Nanobody mutants against a transglutaminase-like domain-containing protein

The target was a transglutaminase-like domain-containing protein from Gammaproteobacteria.

Target sequence: MATGLEKKLRKIFKRVNKNFVFARDPHGENWQMPPLDYDGKQRIEDDCDGFCLACRKLLREVGIPSRLVYCEIERRGHLVVEAQGWILDNLQDKVVANTMLRNYRWLRISGYEAGDPWHEIVG

Starting nanobody, numbered sequentially along the chain: QLQLVESGGGLVQAGGSMRLSCAASGSISSDYMGWHRQAPGKQRELVAAIMGSGTYYDDSVKGRFTISRDNTKNTVYLQMNSLKVEDTAVYYCARLPPESIIKQYWGQGTQVTVSS

The structures and the effect of every mutation were inferred by computational prediction, and none was measured.

The first mutant put glutamine in place of Ile101, a CDR3 residue nestled against the target's Val69, Glu82, Asn98, Trp106 and Ile121. The Gln101 variant was predicted to lose affinity, so the starting design remained the baseline. No reliable binding mode emerged, probably because a polar amide suited this largely hydrophobic patch poorly.

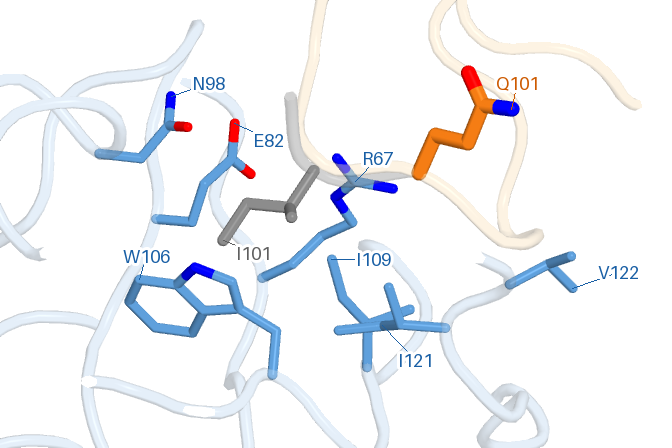
Glutamine (orange) in place of Ile101 (gray), with target Arg67, Glu82, Asn98, Trp106 and Ile121 among the residues in blue. Each close-up shows one of several predicted models, with close polar atoms joined by dashes; only those that persist from model to model count as bonds in the text.

Next came leucine in place of CDR3 Gln104, which had grazed target Gln84. As a result, predicted affinity was lost. The mutant could not be placed on the target with confidence, and so light an original contact did little to explain why.

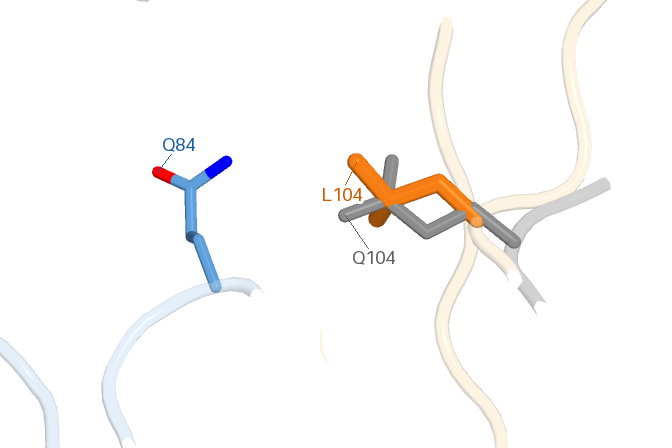
Leucine in place of Gln104, with target Gln84.

In CDR1, asparagine was put in place of Tyr32, which had rested against target Gln84 and Tyr112 and hydrogen-bonded to the former. With this mutation, binding was expected to weaken. The modelled complex was uncertain; a short polar side chain may have been unable to replace the ring's nonpolar surface.

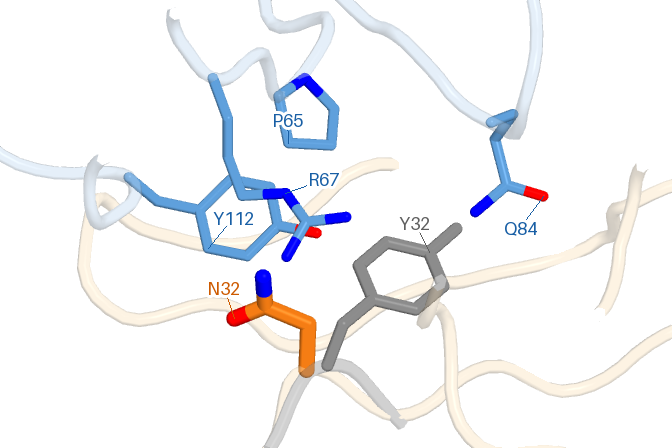
Asparagine in place of Tyr32, overlaid on the baseline pose, with target Pro65, Arg67, Gln84 and Tyr112.

A CDR2 double mutant had serine in place of Thr55 and leucine in place of Tyr56. The threonine had only brushed target Gly63, while the tyrosine lay against target Ile64 and Pro65. This variant lost affinity in the prediction and had no dependable pose. Removal of the ring seemed the likelier cause, though the two mutations were not separated.

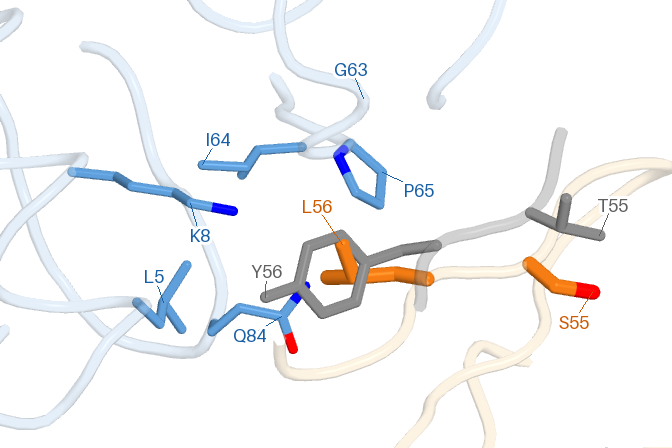
Serine and leucine in place of Thr55 and Tyr56, with target Leu5, Lys8, Gly63, Ile64, Pro65 and Gln84.

Aspartate was then tried in place of Ile101, the CDR3 side chain seated against target Val69, Trp106, Ile121 and their neighbors. Computed affinity fell as a result, and no convincing complex formed. Burying a carboxylate among hydrophobic groups, near target Glu82, was presumably costly.

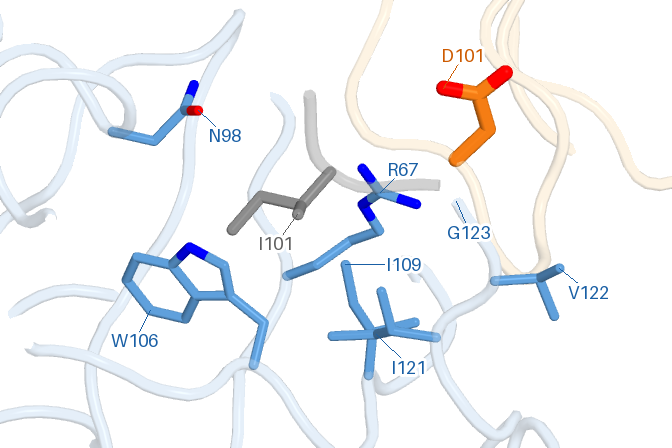
Aspartate in place of Ile101, overlaid on the baseline pose, with target Arg67, Asn98, Trp106, Ile109 and Ile121.

Another mutant carried glutamine in place of CDR3 Pro97, which had made marginal contact with target Arg67. With glutamine there, the hold on the target was predicted to weaken. The binding mode became uncertain, perhaps because the proline had restrained the loop in a useful shape.

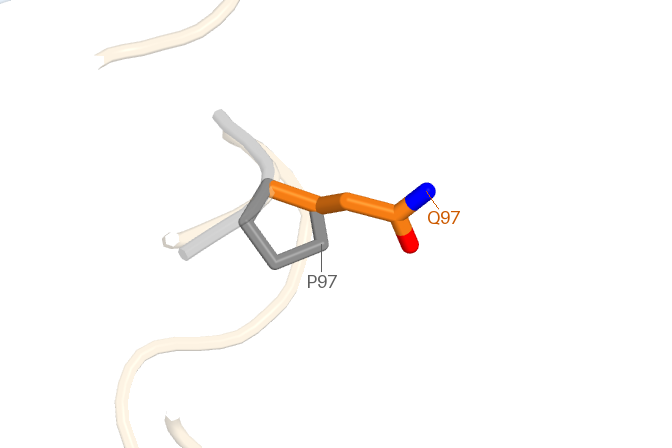
Glutamine in place of Pro97, with no target residue near enough to draw.

Histidine in place of Tyr56 changed the CDR2 ring lying on target Ile64 and Pro65. The His56 variant lost predicted affinity and could not be positioned reliably. A smaller, more polar ring probably covered these nonpolar residues less well.

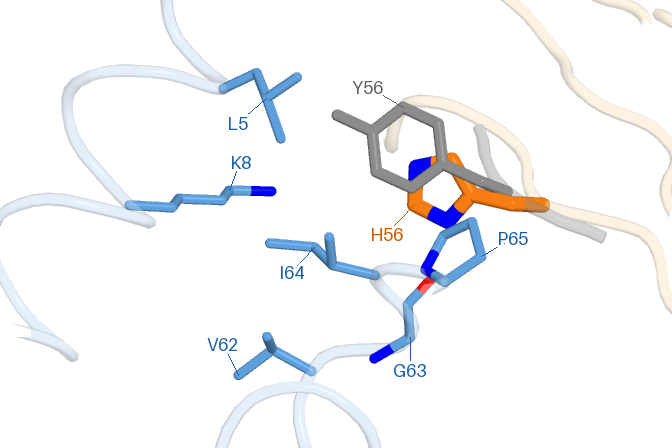
Histidine in place of Tyr56, with target Leu5, Lys8, Val62, Gly63, Ile64 and Pro65.

Arginine was put in place of CDR3 Ser100, whose backbone had hydrogen-bonded to target Arg67. Predicted affinity was neither gained nor lost to any clear degree, and the baseline stood. Arg100 made the same bond, suggesting that the main chain mattered more here than the side chain.

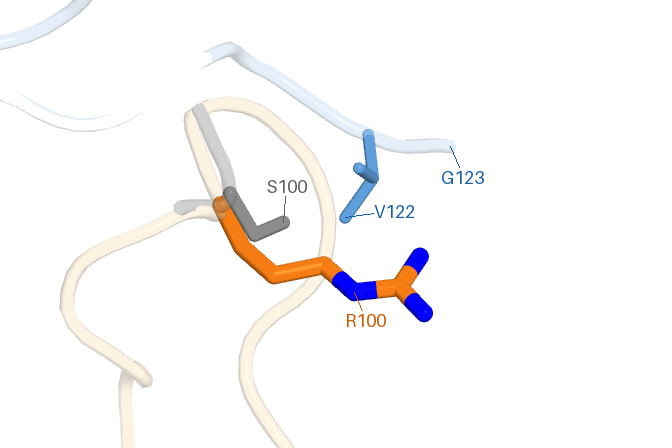
Arginine in place of Ser100, with target Val122 and Gly123.

Threonine followed in place of Gln104, the CDR3 residue at the edge of target Gln84. With this mutation, contact with the target was expected to weaken. As with leucine, no trustworthy pose resulted. Polarity alone seemed insufficient, and glutamine's combination of reach and amide may have mattered.

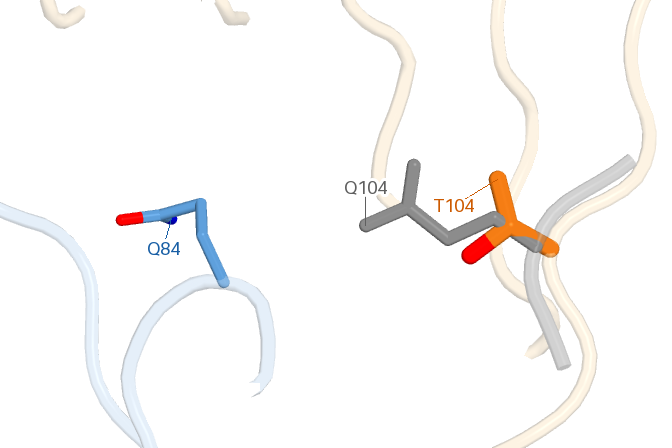
Threonine in place of Gln104, with target Gln84.

In CDR2, asparagine went in place of Ser53, a hydrogen-bond partner of target Glu113. The Asn53 variant roughly kept its predicted affinity and was not carried forward. The asparagine found no lasting contact, while the backbone of binder Pro97 gained a hydrogen bond to target Arg67. Either the serine's bond was worth little or the new one offset its loss.

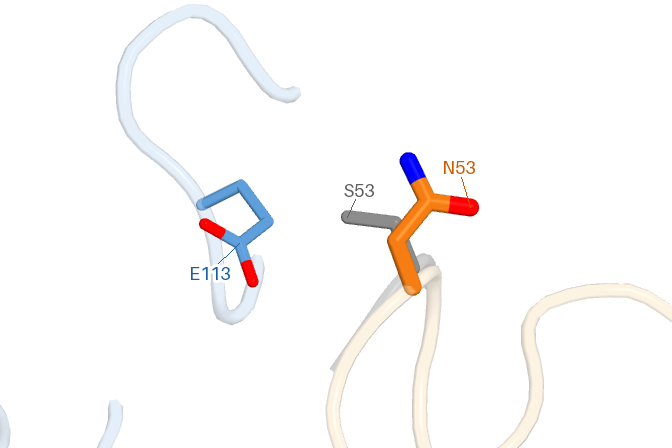
Asparagine in place of Ser53, with target Glu113.

Aspartate was put in place of CDR3 Glu99, which had leaned on target Val122 and shared a backbone-to-backbone hydrogen bond with it. The result was no real gain or loss of computed affinity, so glutamate stayed. Asp99 preserved both interactions and also met target His119, and the binder's Pro97 backbone again bonded to target Arg67. The main-chain pairing apparently tolerated a shorter acid.

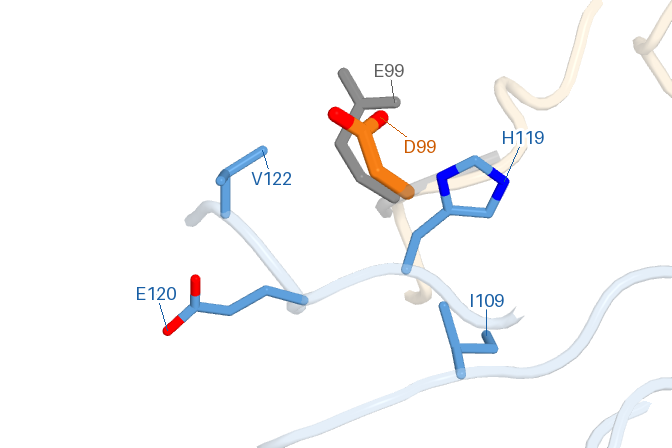
Aspartate in place of Glu99, with target Ile109, His119, Glu120 and Val122.

The next mutant had glycine in place of CDR3 Ile102, which had skimmed target Asn98, Trp106 and Gly123. With glycine there, binding was predicted to strengthen greatly, and this mutant became the baseline. Gly102 lay in light contact with target Arg67, Glu82, Gln84, Gly85 and Asn98, while binder Ile101 no longer pressed on target Glu82. These contacts hardly accounted for so large a gain. Removing a bulky, branched side chain may have relieved crowding or allowed a more favorable backbone turn.

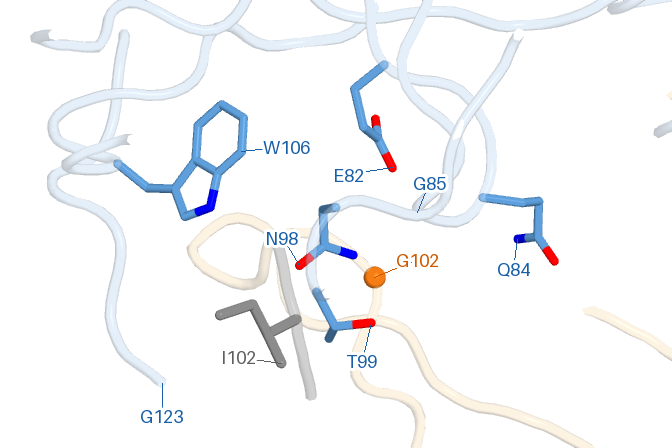
Glycine in place of Ile102, with target Glu82, Gln84, Gly85, Asn98, Trp106 and Gly123.

Aspartate was tried in place of CDR2 Tyr57, which had no persistent contact with the target. The Asp57 variant kept about the same modelled affinity and was not retained. It made no stable contact either, consistent with a position outside the interface.

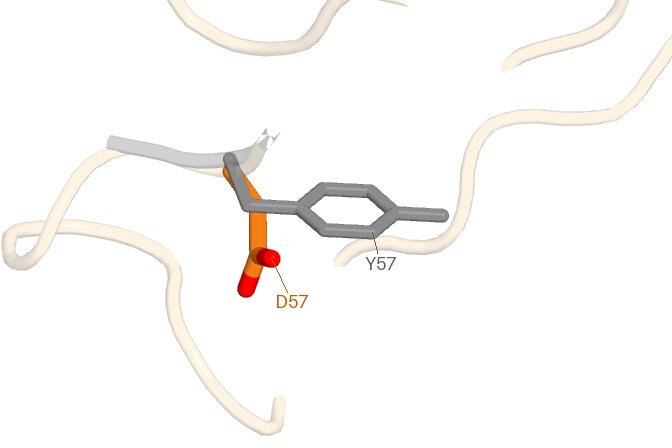
Aspartate in place of Tyr57, with no target residue near enough to draw.

Leucine in place of CDR1 Tyr32 was combined with threonine in place of CDR3 Leu96. In this baseline, the tyrosine sat against target Pro65, Gln84 and Tyr112 and hydrogen-bonded to Gln84, while Leu96 brushed target Arg67, Glu82, Gln84 and Tyr112. As a result of the pair, predicted affinity was gained, and both mutations entered the baseline. Leu32 still lay against target Pro65 and Tyr112 but gave up Gln84, and Thr96 grazed only target Arg67 and Tyr112. Set beside the earlier Asn32 mutant, this suggested that nonpolar packing mattered more at position 32 than the hydrogen bond, although neither mutation could be credited alone.

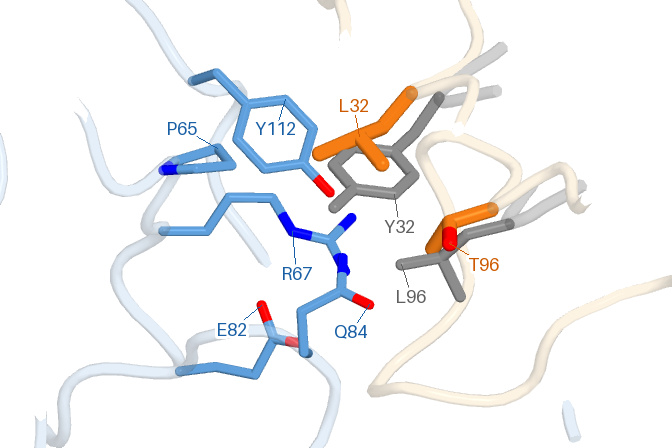
Leucine and threonine in place of Tyr32 and Leu96, with target Pro65, Arg67, Glu82, Gln84 and Tyr112.

Tyrosine went in place of CDR3 Pro98, which had rested on target His119 and bonded through its backbone to target Arg67. With this mutation, binding was expected to weaken sharply, and proline was kept. Tyr98 made both of the same contacts, which left the drop unexplained. The loop may have depended on proline's rigidity or compactness.

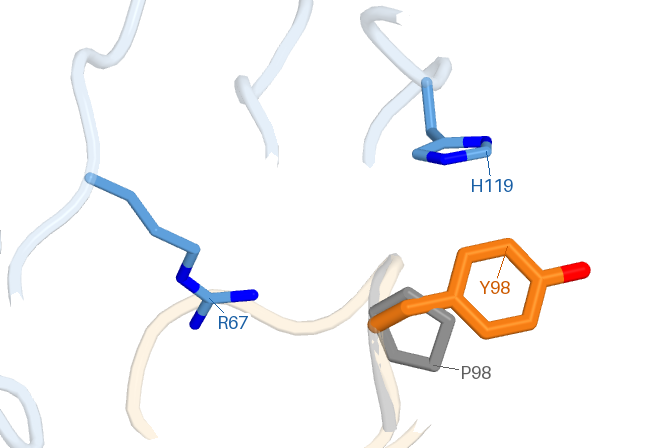
Tyrosine in place of Pro98, with target Arg67 and His119.

Phenylalanine in place of Tyr56 removed just the hydroxyl from the CDR2 ring, which now covered target Gly63, Ile64 and Pro65. The Phe56 variant was predicted to lose affinity and was set aside. Its ring covered the same residues. The hydroxyl therefore seemed to contribute, although no specific hydrogen bond accounted for its effect.

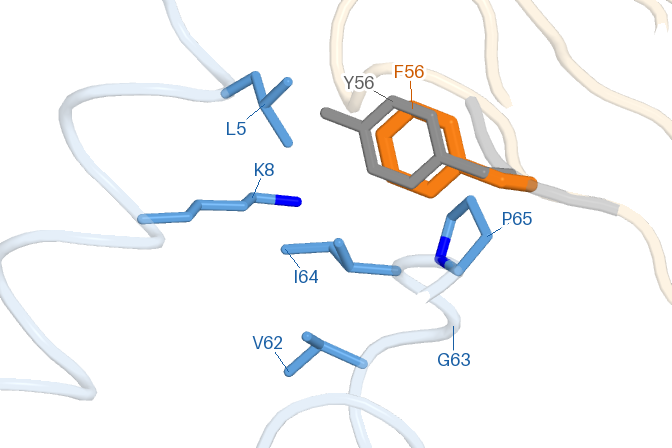
Phenylalanine in place of Tyr56, with target Leu5, Lys8, Val62, Gly63, Ile64 and Pro65.

Proline was put in place of CDR3 Lys103, which had not consistently touched the target. Computed affinity rose as a result, and the mutant became the baseline. Pro103 settled against target Gln84, binder Ile101 regained its contact with target Glu82, and the backbone of binder Gly102 hydrogen-bonded to that same glutamate. In exchange, binder Tyr56 and Ile101 lost their packing against target Gly63 and Val69, respectively, and binder Gln104 lost a hydrogen bond it had by then formed with target Gln84. Proline may have fixed the loop in a shape that presented its backbone to the target.

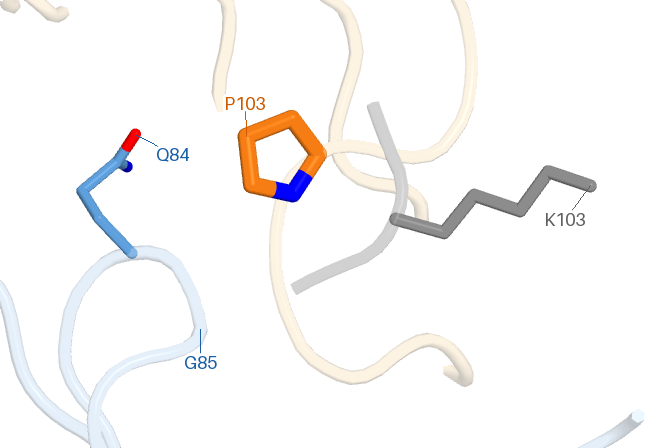
Proline in place of Lys103, with target Gln84 and Gly85.

Histidine in place of CDR2 Thr55 was paired with tyrosine in place of CDR3 Gly102. The threonine had lightly touched target Gly63, and the glycine had supplied the backbone bond to target Glu82. With both applied, contact with the target was predicted to weaken, so the baseline stood. His55 still only brushed target Gly63, while Tyr102 lacked the backbone bond and grazed target Arg67, Gly85 and Asn98. Binder Ile101 traded target Glu82 for Val69 and Ile109. Bulk at position 102 plausibly displaced the loop, in keeping with the earlier preference for glycine over isoleucine, but a contribution from His55 could not be excluded.

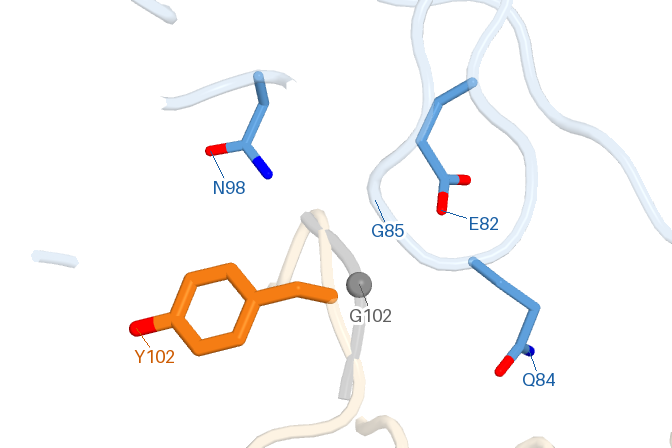
Tyrosine in place of Gly102, with target Glu82, Gln84, Gly85 and Asn98.

The best design overall carried leucine in place of Tyr32, threonine in place of Leu96, glycine in place of Ile102 and proline in place of Lys103. It was predicted to bind far better than the starting nanobody, with a confidently modelled interface.

Final sequence: QLQLVESGGGLVQAGGSMRLSCAASGSISSDLMGWHRQAPGKQRELVAAIMGSGTYYDDSVKGRFTISRDNTKNTVYLQMNSLKVEDTAVYYCARTPPESIGPQYWGQGTQVTVSS

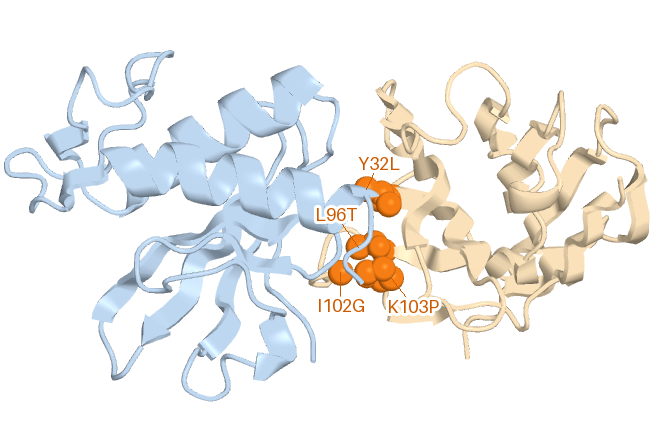
The final complex, with the target pale blue, the binder pale orange and the side chains that differ from the start as orange spheres.

Against this target, the predictions favored an interface carried largely by CDR3, with hydrophobic Ile101 set against target Glu82, Asn98, Trp106 and Ile121. Around it, the binder's backbone made the hydrogen bonds: positions 98 and 100 to target Arg67, 99 to target Val122, and 102 to target Glu82. Loop shape appeared important, with proline preferred at 97, 98 and 103 and glycine at 102, whereas aspartate at 99 and arginine at 100 were tolerated.

Outside CDR3, the favored design covered target Pro65 and Tyr112 with nonpolar Leu32 (tested only alongside Thr96) and Met51, and target Ile64 and Pro65 with Tyr56. In the framework, Leu46 met target Gln84 and Asp59 formed a salt bridge with target Lys8, though neither of these nor Met51 was varied. The predictions disfavored a polar or charged residue at binder position 101, bulk at 102, tyrosine at 98, glutamine at 97, asparagine at 32, and even close substitutes for Tyr56, as well as leucine or threonine at 104 in the starting loop.